# Designing a minibinder against an EthD domain-containing protein

The target is an EthD domain-containing protein from a Chloroflexota bacterium.

Target sequence: MTVLMRHPIMIVRARLDPTVLEQFEDWHRRTHLPHVLEIPGIVSAFRVRAADPIAGAHLMGYTFEDETVVQAALSSEQAQVARRDWDSWADQVYELSVEIYAPLAPLPIFQHHN

Starting binder sequence: MKERTLLDVDGKRAEFRASKHESDDGFSIRLTFRNPDPSAGGKIHRVIWFLLDFLLRAAPSSEDAREALRALAEALADFLLESDPEDR

Predicted starting complex, target first:
């Protein structure tokens, strides 16, 4: 086992109508993010917006403790609540993507001995 | 490393793409939903959650399984679209 922690990451990208971006960002901070952080196995979150606000794009990232919890976390009751949060935006969402990446092995040049 | 596009649906109202990549030292899943006219209601974006659940539990490895997944996603998207207008 390496000494490096391997945190899978889920990236959620959404493109919405630009006229609702402030409401969406407020909803994410006040409603959605707390629900996501209650999911067992999720350990951190971040969010960014596109540099061009007219594009209406947001990117949200969430990390998991490790690969073994990803399926259970995303199948949990807390994850179902977080998925249903999106229903209130159905009329405004032009694109929604979910990407999940498990970490690759560390690069050999920068690895500690072992 | 093997990457496979599992689903590529161009429906009447929405497009869905799904792919999964697995290797000895990692995996990735990519799901994309696009609806150029989200007005008129309908929660067809929920297809992406069904696809995520499927991809987390299964790894379709044959052309028959991929075609079954495609047909399921199309039927579900059509159902969600048609059941949203009210009336039924």

All structures and binding outcomes described here are computed predictions, not measurements.

## The paired strand and the nearby helix

With Leu31Val in the binder, the target is predicted to be engaged better than by the starting design. Position 31 lies in the binder's third strand, which pairs with a target strand through backbone hydrogen bonds. Leucine makes such a bond to target Val98; valine keeps it and also packs against that residue. Valine branches at its β-carbon and suits strands, which may explain the gain. Elsewhere, binder Leu52 gains contact with target Val98, while binder Arg30 loses a hydrogen bond to target Tyr101. This candidate becomes the running best.

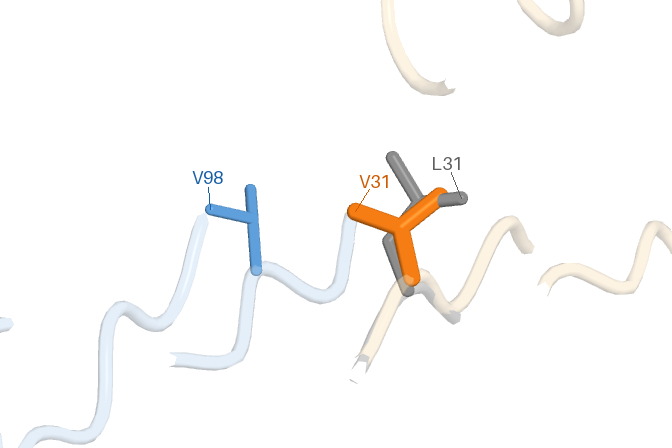
Leu31Val beside target Val98, with the old side chain in gray, the new one in orange and target residues in blue. The close-ups each come from a single predicted structure, whose polar contacts are dashed; the text follows the consensus of the predictions, so the two can differ.

Leu56Glu makes the binder stick far less tightly in the prediction. Leu56, in the binder's first helix, rests against target Leu74, and with glutamate there no reliable bound arrangement emerges. The likely cause is a charge placed against a nonpolar surface that cannot repay the cost of shedding water. Leucine stays.

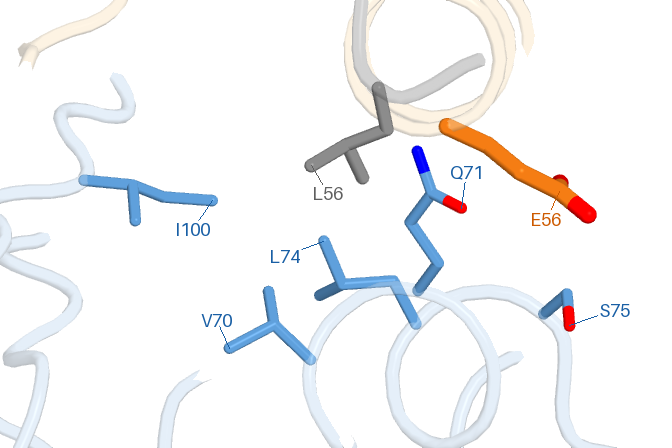
Leu56Glu among target Val70, Gln71, Leu74, Ser75 and Ile100.

If the binder is given Gly26Tyr+Phe27Tyr, it is expected to bind the target much better. Both positions sit at the start of the paired strand. Gly26 only grazes target Ala102, and Tyr26 lightly brushes the target from Tyr101 to Leu104. Tyr27 keeps phenylalanine's contacts with target Glu67 and Ala102, including the backbone bond to Ala102, but trades Ile100 for Leu104. Binder Asp25 switches from packing against target Leu104 to a backbone hydrogen bond with it.

Replacing a flexible glycine may steady the strand and extend the pairing, though neither substitution can be credited separately. Both join Val31 in the running best.

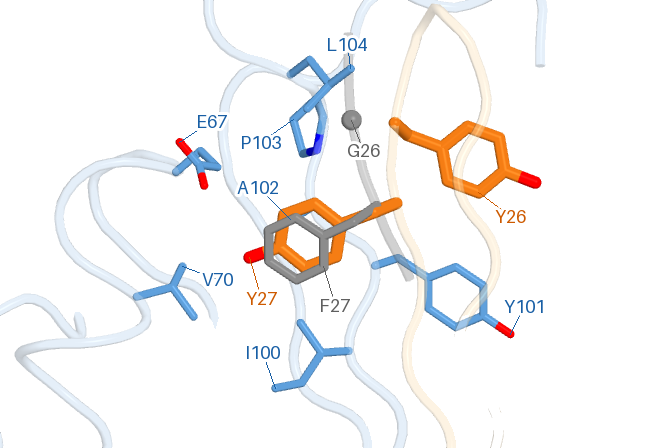
Gly26Tyr+Phe27Tyr near target Glu67 and the target stretch from Ile100 to Leu104.

## Along the strand and across to the helix

Asn35Val greatly weakens predicted binding. Binder Asn35 closes the paired strand with a backbone hydrogen bond to target Tyr94, and the valine candidate yields no dependable complex. Valine could in principle make the same backbone bond, so the contact does not explain the loss. Perhaps asparagine's small polar side chain helps the chain turn into the following loop. Asparagine is retained.

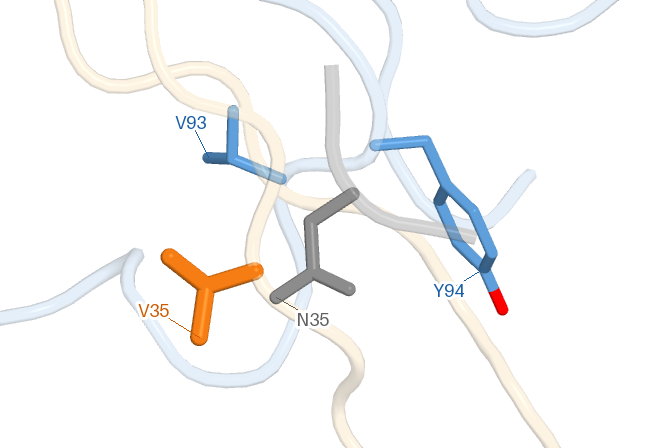
Asn35Val, overlaid on the earlier design's pose, beside target Val93 and Tyr94.

With Arg30Ile+Val31Phe in place, the target is predicted to be engaged far worse than by the running best. Binder Arg30 packs against target Glu99 and forms a salt bridge with it, while Val31 fits against target Val98. The candidate has no trustworthy placement on the target. Isoleucine cannot pair charges and phenylalanine may crowd the strand, but their effects cannot be separated. Neither is kept.

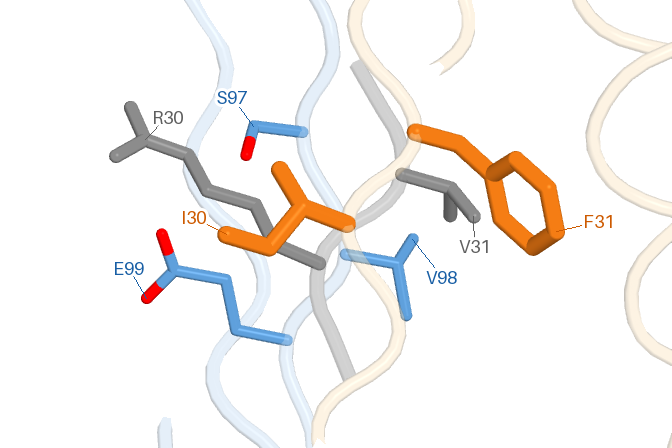
Arg30Ile+Val31Phe opposite target Ser97, Val98 and Glu99.

Phe33Tyr+His45Ile leaves the modelled binder holding on much less tightly. In the running best, Phe33 makes a backbone bond to target Leu96, while His45, in the helix, hydrogen-bonds to target Asp87 and touches Ala90. After the change, the binder's position is uncertain. The pair adds a hydroxyl to the strand and removes a polar group from the helix, and either could be costly. Both are dropped.

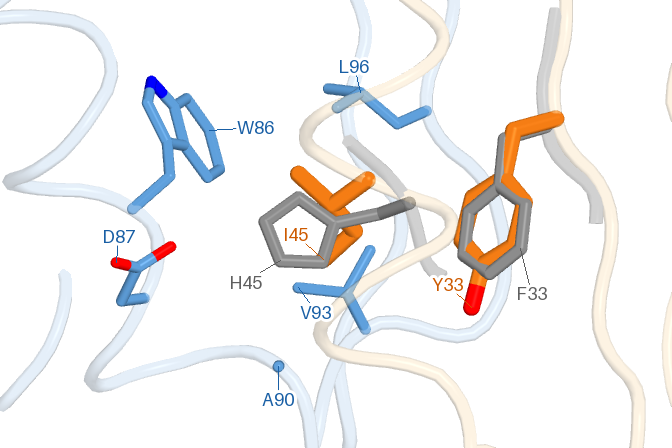
Phe33Tyr+His45Ile with target Trp86, Asp87, Ala90, Val93 and Leu96.

## The end of the strand and the loops

Given Asn35Trp+Arg88Lys, the binder is expected to bind far worse. Arg88, the binder's last residue, only skims target Asp87, and lysine preserves its charge. Tryptophan is the more drastic change, putting a large ring where asparagine pairs with target Tyr94. No convincing complex is predicted. The valine result makes position 35 the likelier cause, although this pair cannot prove it. The running best stands.

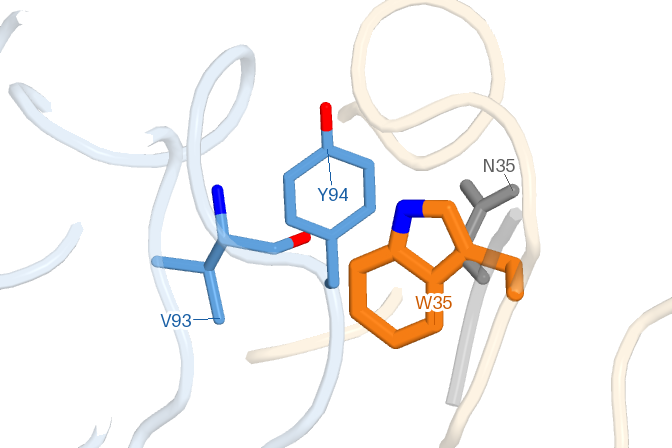
Asn35Trp beside target Val93 and Tyr94.

Asn35Thr+Pro60Met sharply weakens computed binding. Thr35 keeps the backbone bond to target Tyr94 and adds packing against it. Binder Pro60, in a loop, has no lasting target contact, whereas methionine reaches target Gln71. Other contacts appear, including a salt bridge from binder Arg34 to target Glu95, but the one between binder Asp53 and target Arg83 disappears. That loss, or a loop loosened by removing proline, may outweigh the additions. The pair is set aside.

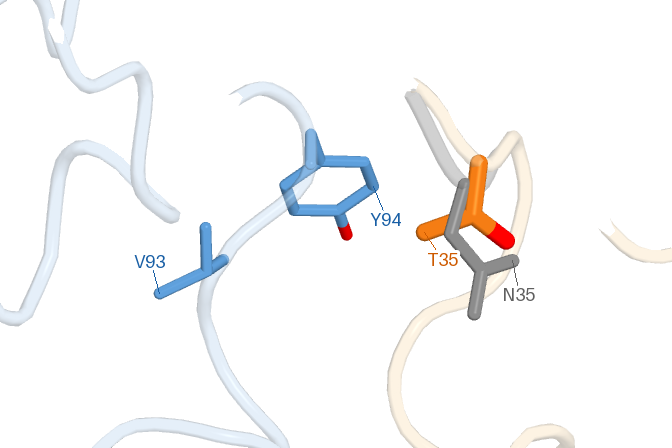
Asn35Thr, from the Asn35Thr+Pro60Met candidate, beside target Val93 and Tyr94.

With Asn35Thr alone, the target is predicted to be engaged worse than by the running best. Threonine again bonds to and packs against target Tyr94. Binder Arg34 gains its salt bridge to target Glu95 and binder His45 touches target Trp86, while binder Leu52 loses target Ile100. The milder decline suggests that Pro60Met adds harm in the preceding pair. Since even a small polar replacement falls short, asparagine's particular geometry probably matters, and Asn35 remains.

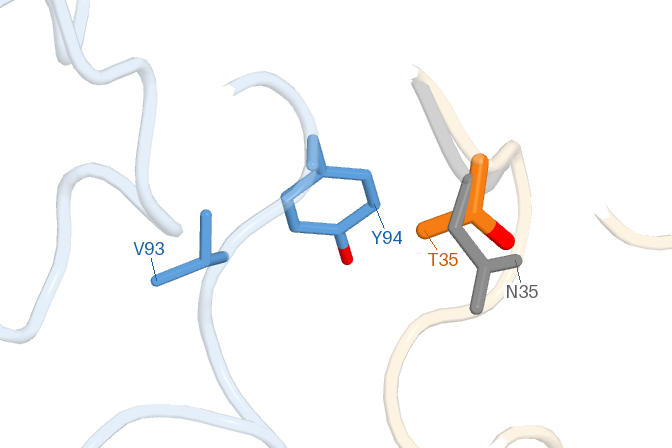
Asn35Thr on its own, next to target Val93 and Tyr94.

Pro38Leu makes the binder stick much less tightly, according to the prediction. Binder Pro38 lies in the loop after the strand, nestled against target Asp91, Gln92, Val93 and Tyr94. With leucine, no bound pose can be assigned with confidence. Both residues are nonpolar, so proline's compact ring and restricted backbone are probably what this site needs. Proline is kept.

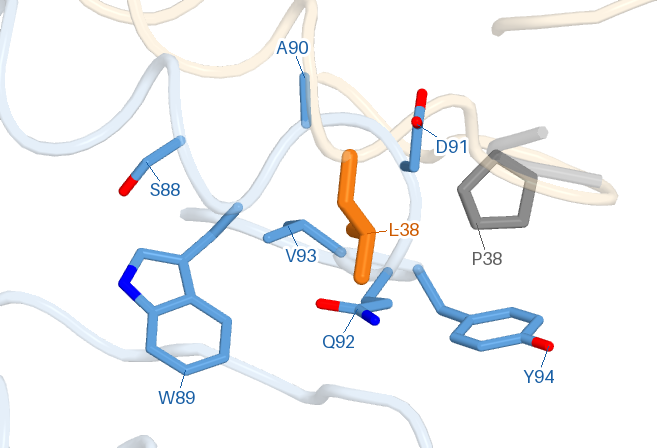
Pro38Leu, overlaid on the earlier design's pose, beside the target segment from Ser88 to Tyr94.

If the binder receives Pro38Leu+Ile48Leu, it is expected to bind far worse. Besides replacing the loop proline, this reshapes a helix side chain that contacts target Leu96. The bound arrangement is again unresolved. Pro38Leu does this by itself, so we learn only that Ile48Leu does not rescue it. Neither is carried forward.

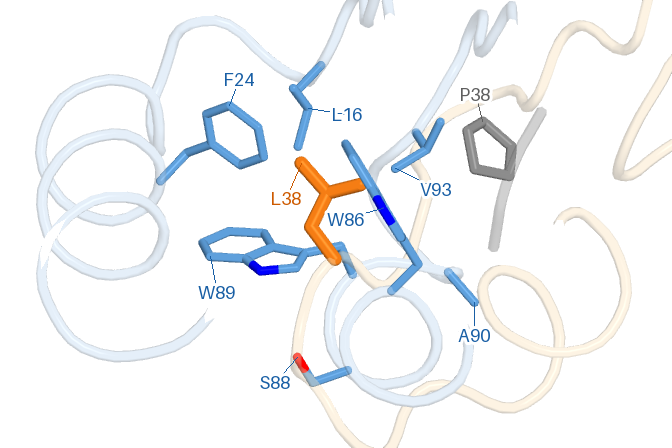
Pro38Leu from the Pro38Leu+Ile48Leu candidate, overlaid on the earlier design's pose, near target Trp86, Trp89, Ala90 and Val93.

## The helix face and the charged positions

His45Ile by itself greatly weakens predicted binding. Isoleucine keeps contact with target Ala90 and adds Trp86, Val93 and Leu96, but cannot make histidine's hydrogen bond to target Asp87. Binder Val31 also stops packing against target Val98. Broader nonpolar contact apparently does not replace a well-placed polar partner. This substitution could be enough to account for the earlier decline with Phe33Tyr+His45Ile. Histidine stays.

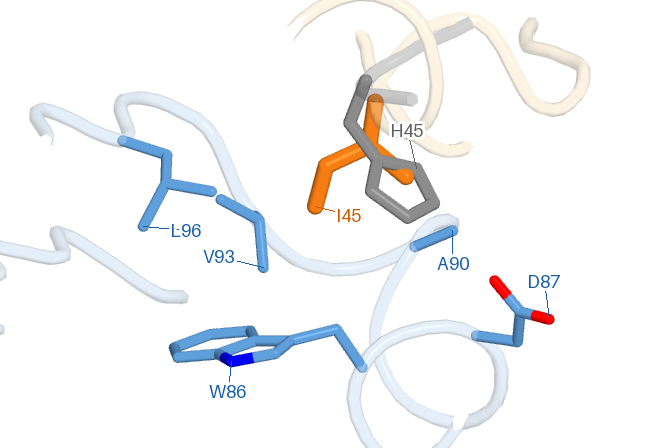
His45Ile among target Trp86, Asp87, Ala90, Val93 and Leu96.

With Ile48Leu alone, the modelled binder engages the target worse than the running best does. Either side chain packs against target Leu96, but the neighbours respond. Binder His45 gains packing with target Trp86 and Asp87, while binder Trp49 loses target Val98 and binder Leu52 loses target Ile100. Moving a branch point seems enough to disturb how the helix sits on the target strand. Isoleucine is retained.

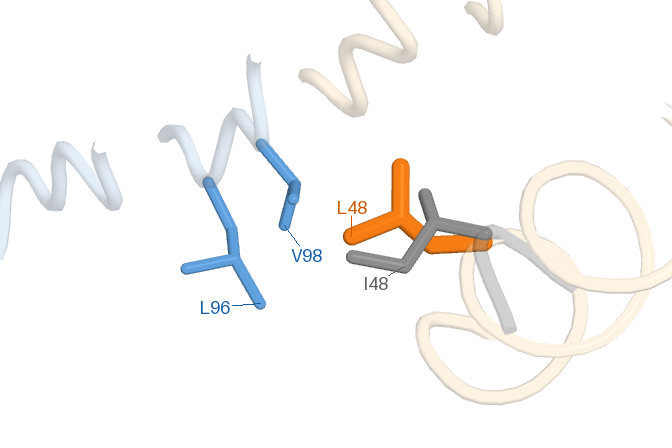
Ile48Leu beside target Leu96 and Val98.

Asp53Tyr loosens the binder's predicted grip. Asp53, in the helix, forms a salt bridge with target Arg83, whereas tyrosine makes only glancing contact with target Ser75. Binder Arg34 gains a salt bridge to target Glu95 and binder Leu56 reaches target Ile100, but these apparently do not make up for the lost charge pair. Aspartate remains.

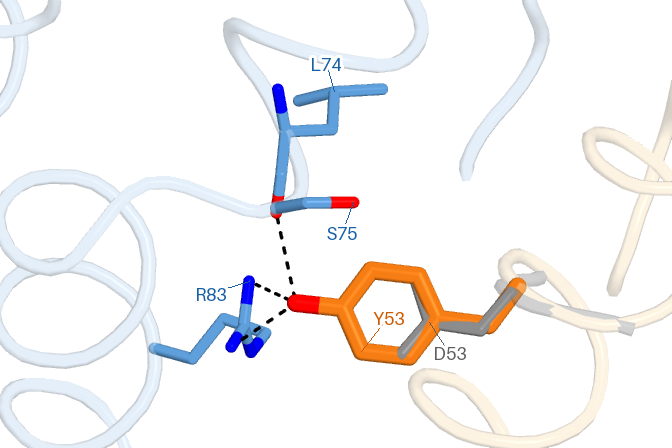
Asp53Tyr near target Leu74, Ser75 and Arg83.

Given Arg30Ala, the binder will likely bind the target worse. Arginine offers target Glu99 both a long packing surface and an opposite charge; alanine scarcely reaches that residue or target Val98. Binder Leu52 also loses contact with target Ile100. The result suggests that backbone pairing benefits from side-chain support here, and that losing arginine contributes to the decline with Arg30Ile+Val31Phe. Arginine is kept.

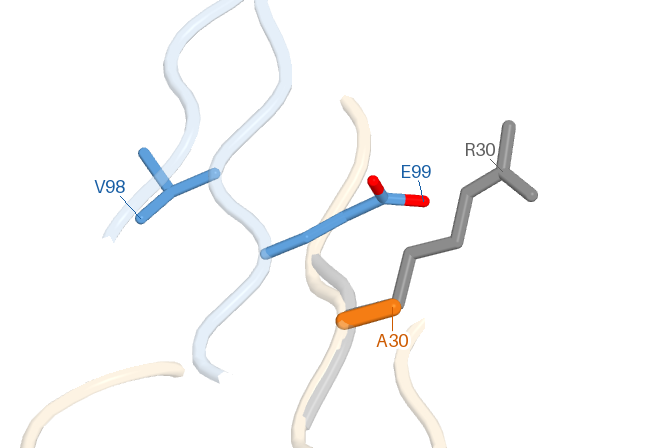
Arg30Ala opposite target Val98 and Glu99.

Glu15Arg+His45Ile severely weakens computed binding. Position 15, in the binder's second strand, has no persistent target contact, while position 45 again gives up the group that bonds to target Asp87. No reliable complex emerges. His45Ile is already very costly alone, and the charge reversal does not compensate; its own effect is unknown. Both are discarded.

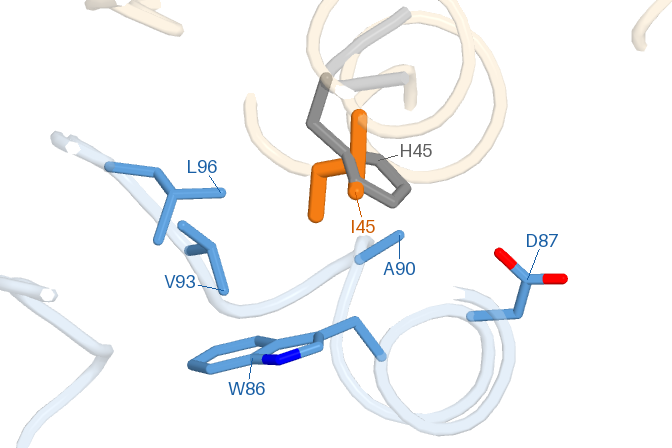
His45Ile, from the Glu15Arg+His45Ile candidate, among target Trp86, Asp87, Ala90, Val93 and Leu96.

## What the target wants from a binder

The best design overall carries Gly26Tyr+Phe27Tyr+Leu31Val. It is predicted to bind far better than the starting design, with a confidently modelled interface.

Final binder sequence: MKERTLLDVDGKRAEFRASKHESDDYYSIRVTFRNPDPSAGGKIHRVIWFLLDFLLRAAPSSEDAREALRALAEALADFLLESDPEDR

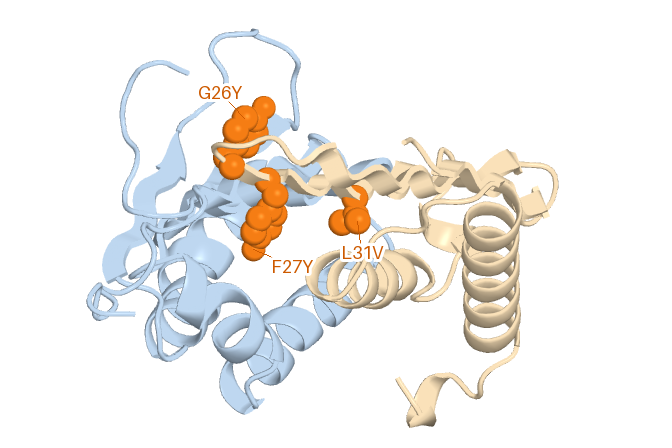
The whole final complex, with the target in pale blue, the binder in pale orange and side chains that differ from the start as orange spheres.

The predictions favor a binder strand whose backbone pairs with the target from Tyr94 to Leu104. Along that strand, they favor tyrosines together at 26 and 27, a positive arginine at 30 facing target Glu99, and a compact valine at 31 against target Val98. Asparagine at 35 is preferred to every replacement tried, and proline at 38 suits the target loop ahead of Tyr94.

The binder's helix supplies the other part of the interface. Ile48, Trp49, Leu52 and Leu56 cover a nonpolar target surface that includes Leu74, Trp86, Leu96, Val98 and Ile100, although Trp49 and Leu52 are never varied. Polar partners flank this patch: binder His45 and Arg46 meet target Asp87, and binder Asp53 meets target Arg83. Arg46 also lies near the like-charged target Arg84, an untested possible liability.

The predictions argue against a negative charge at binder position 56, against removing the polar partners at 30, 45 and 53, and against reshaping 35, 38 or 48. Added contacts repeatedly accompany weaker predicted binding, so a substitution is best judged by what it displaces as well as by what it touches.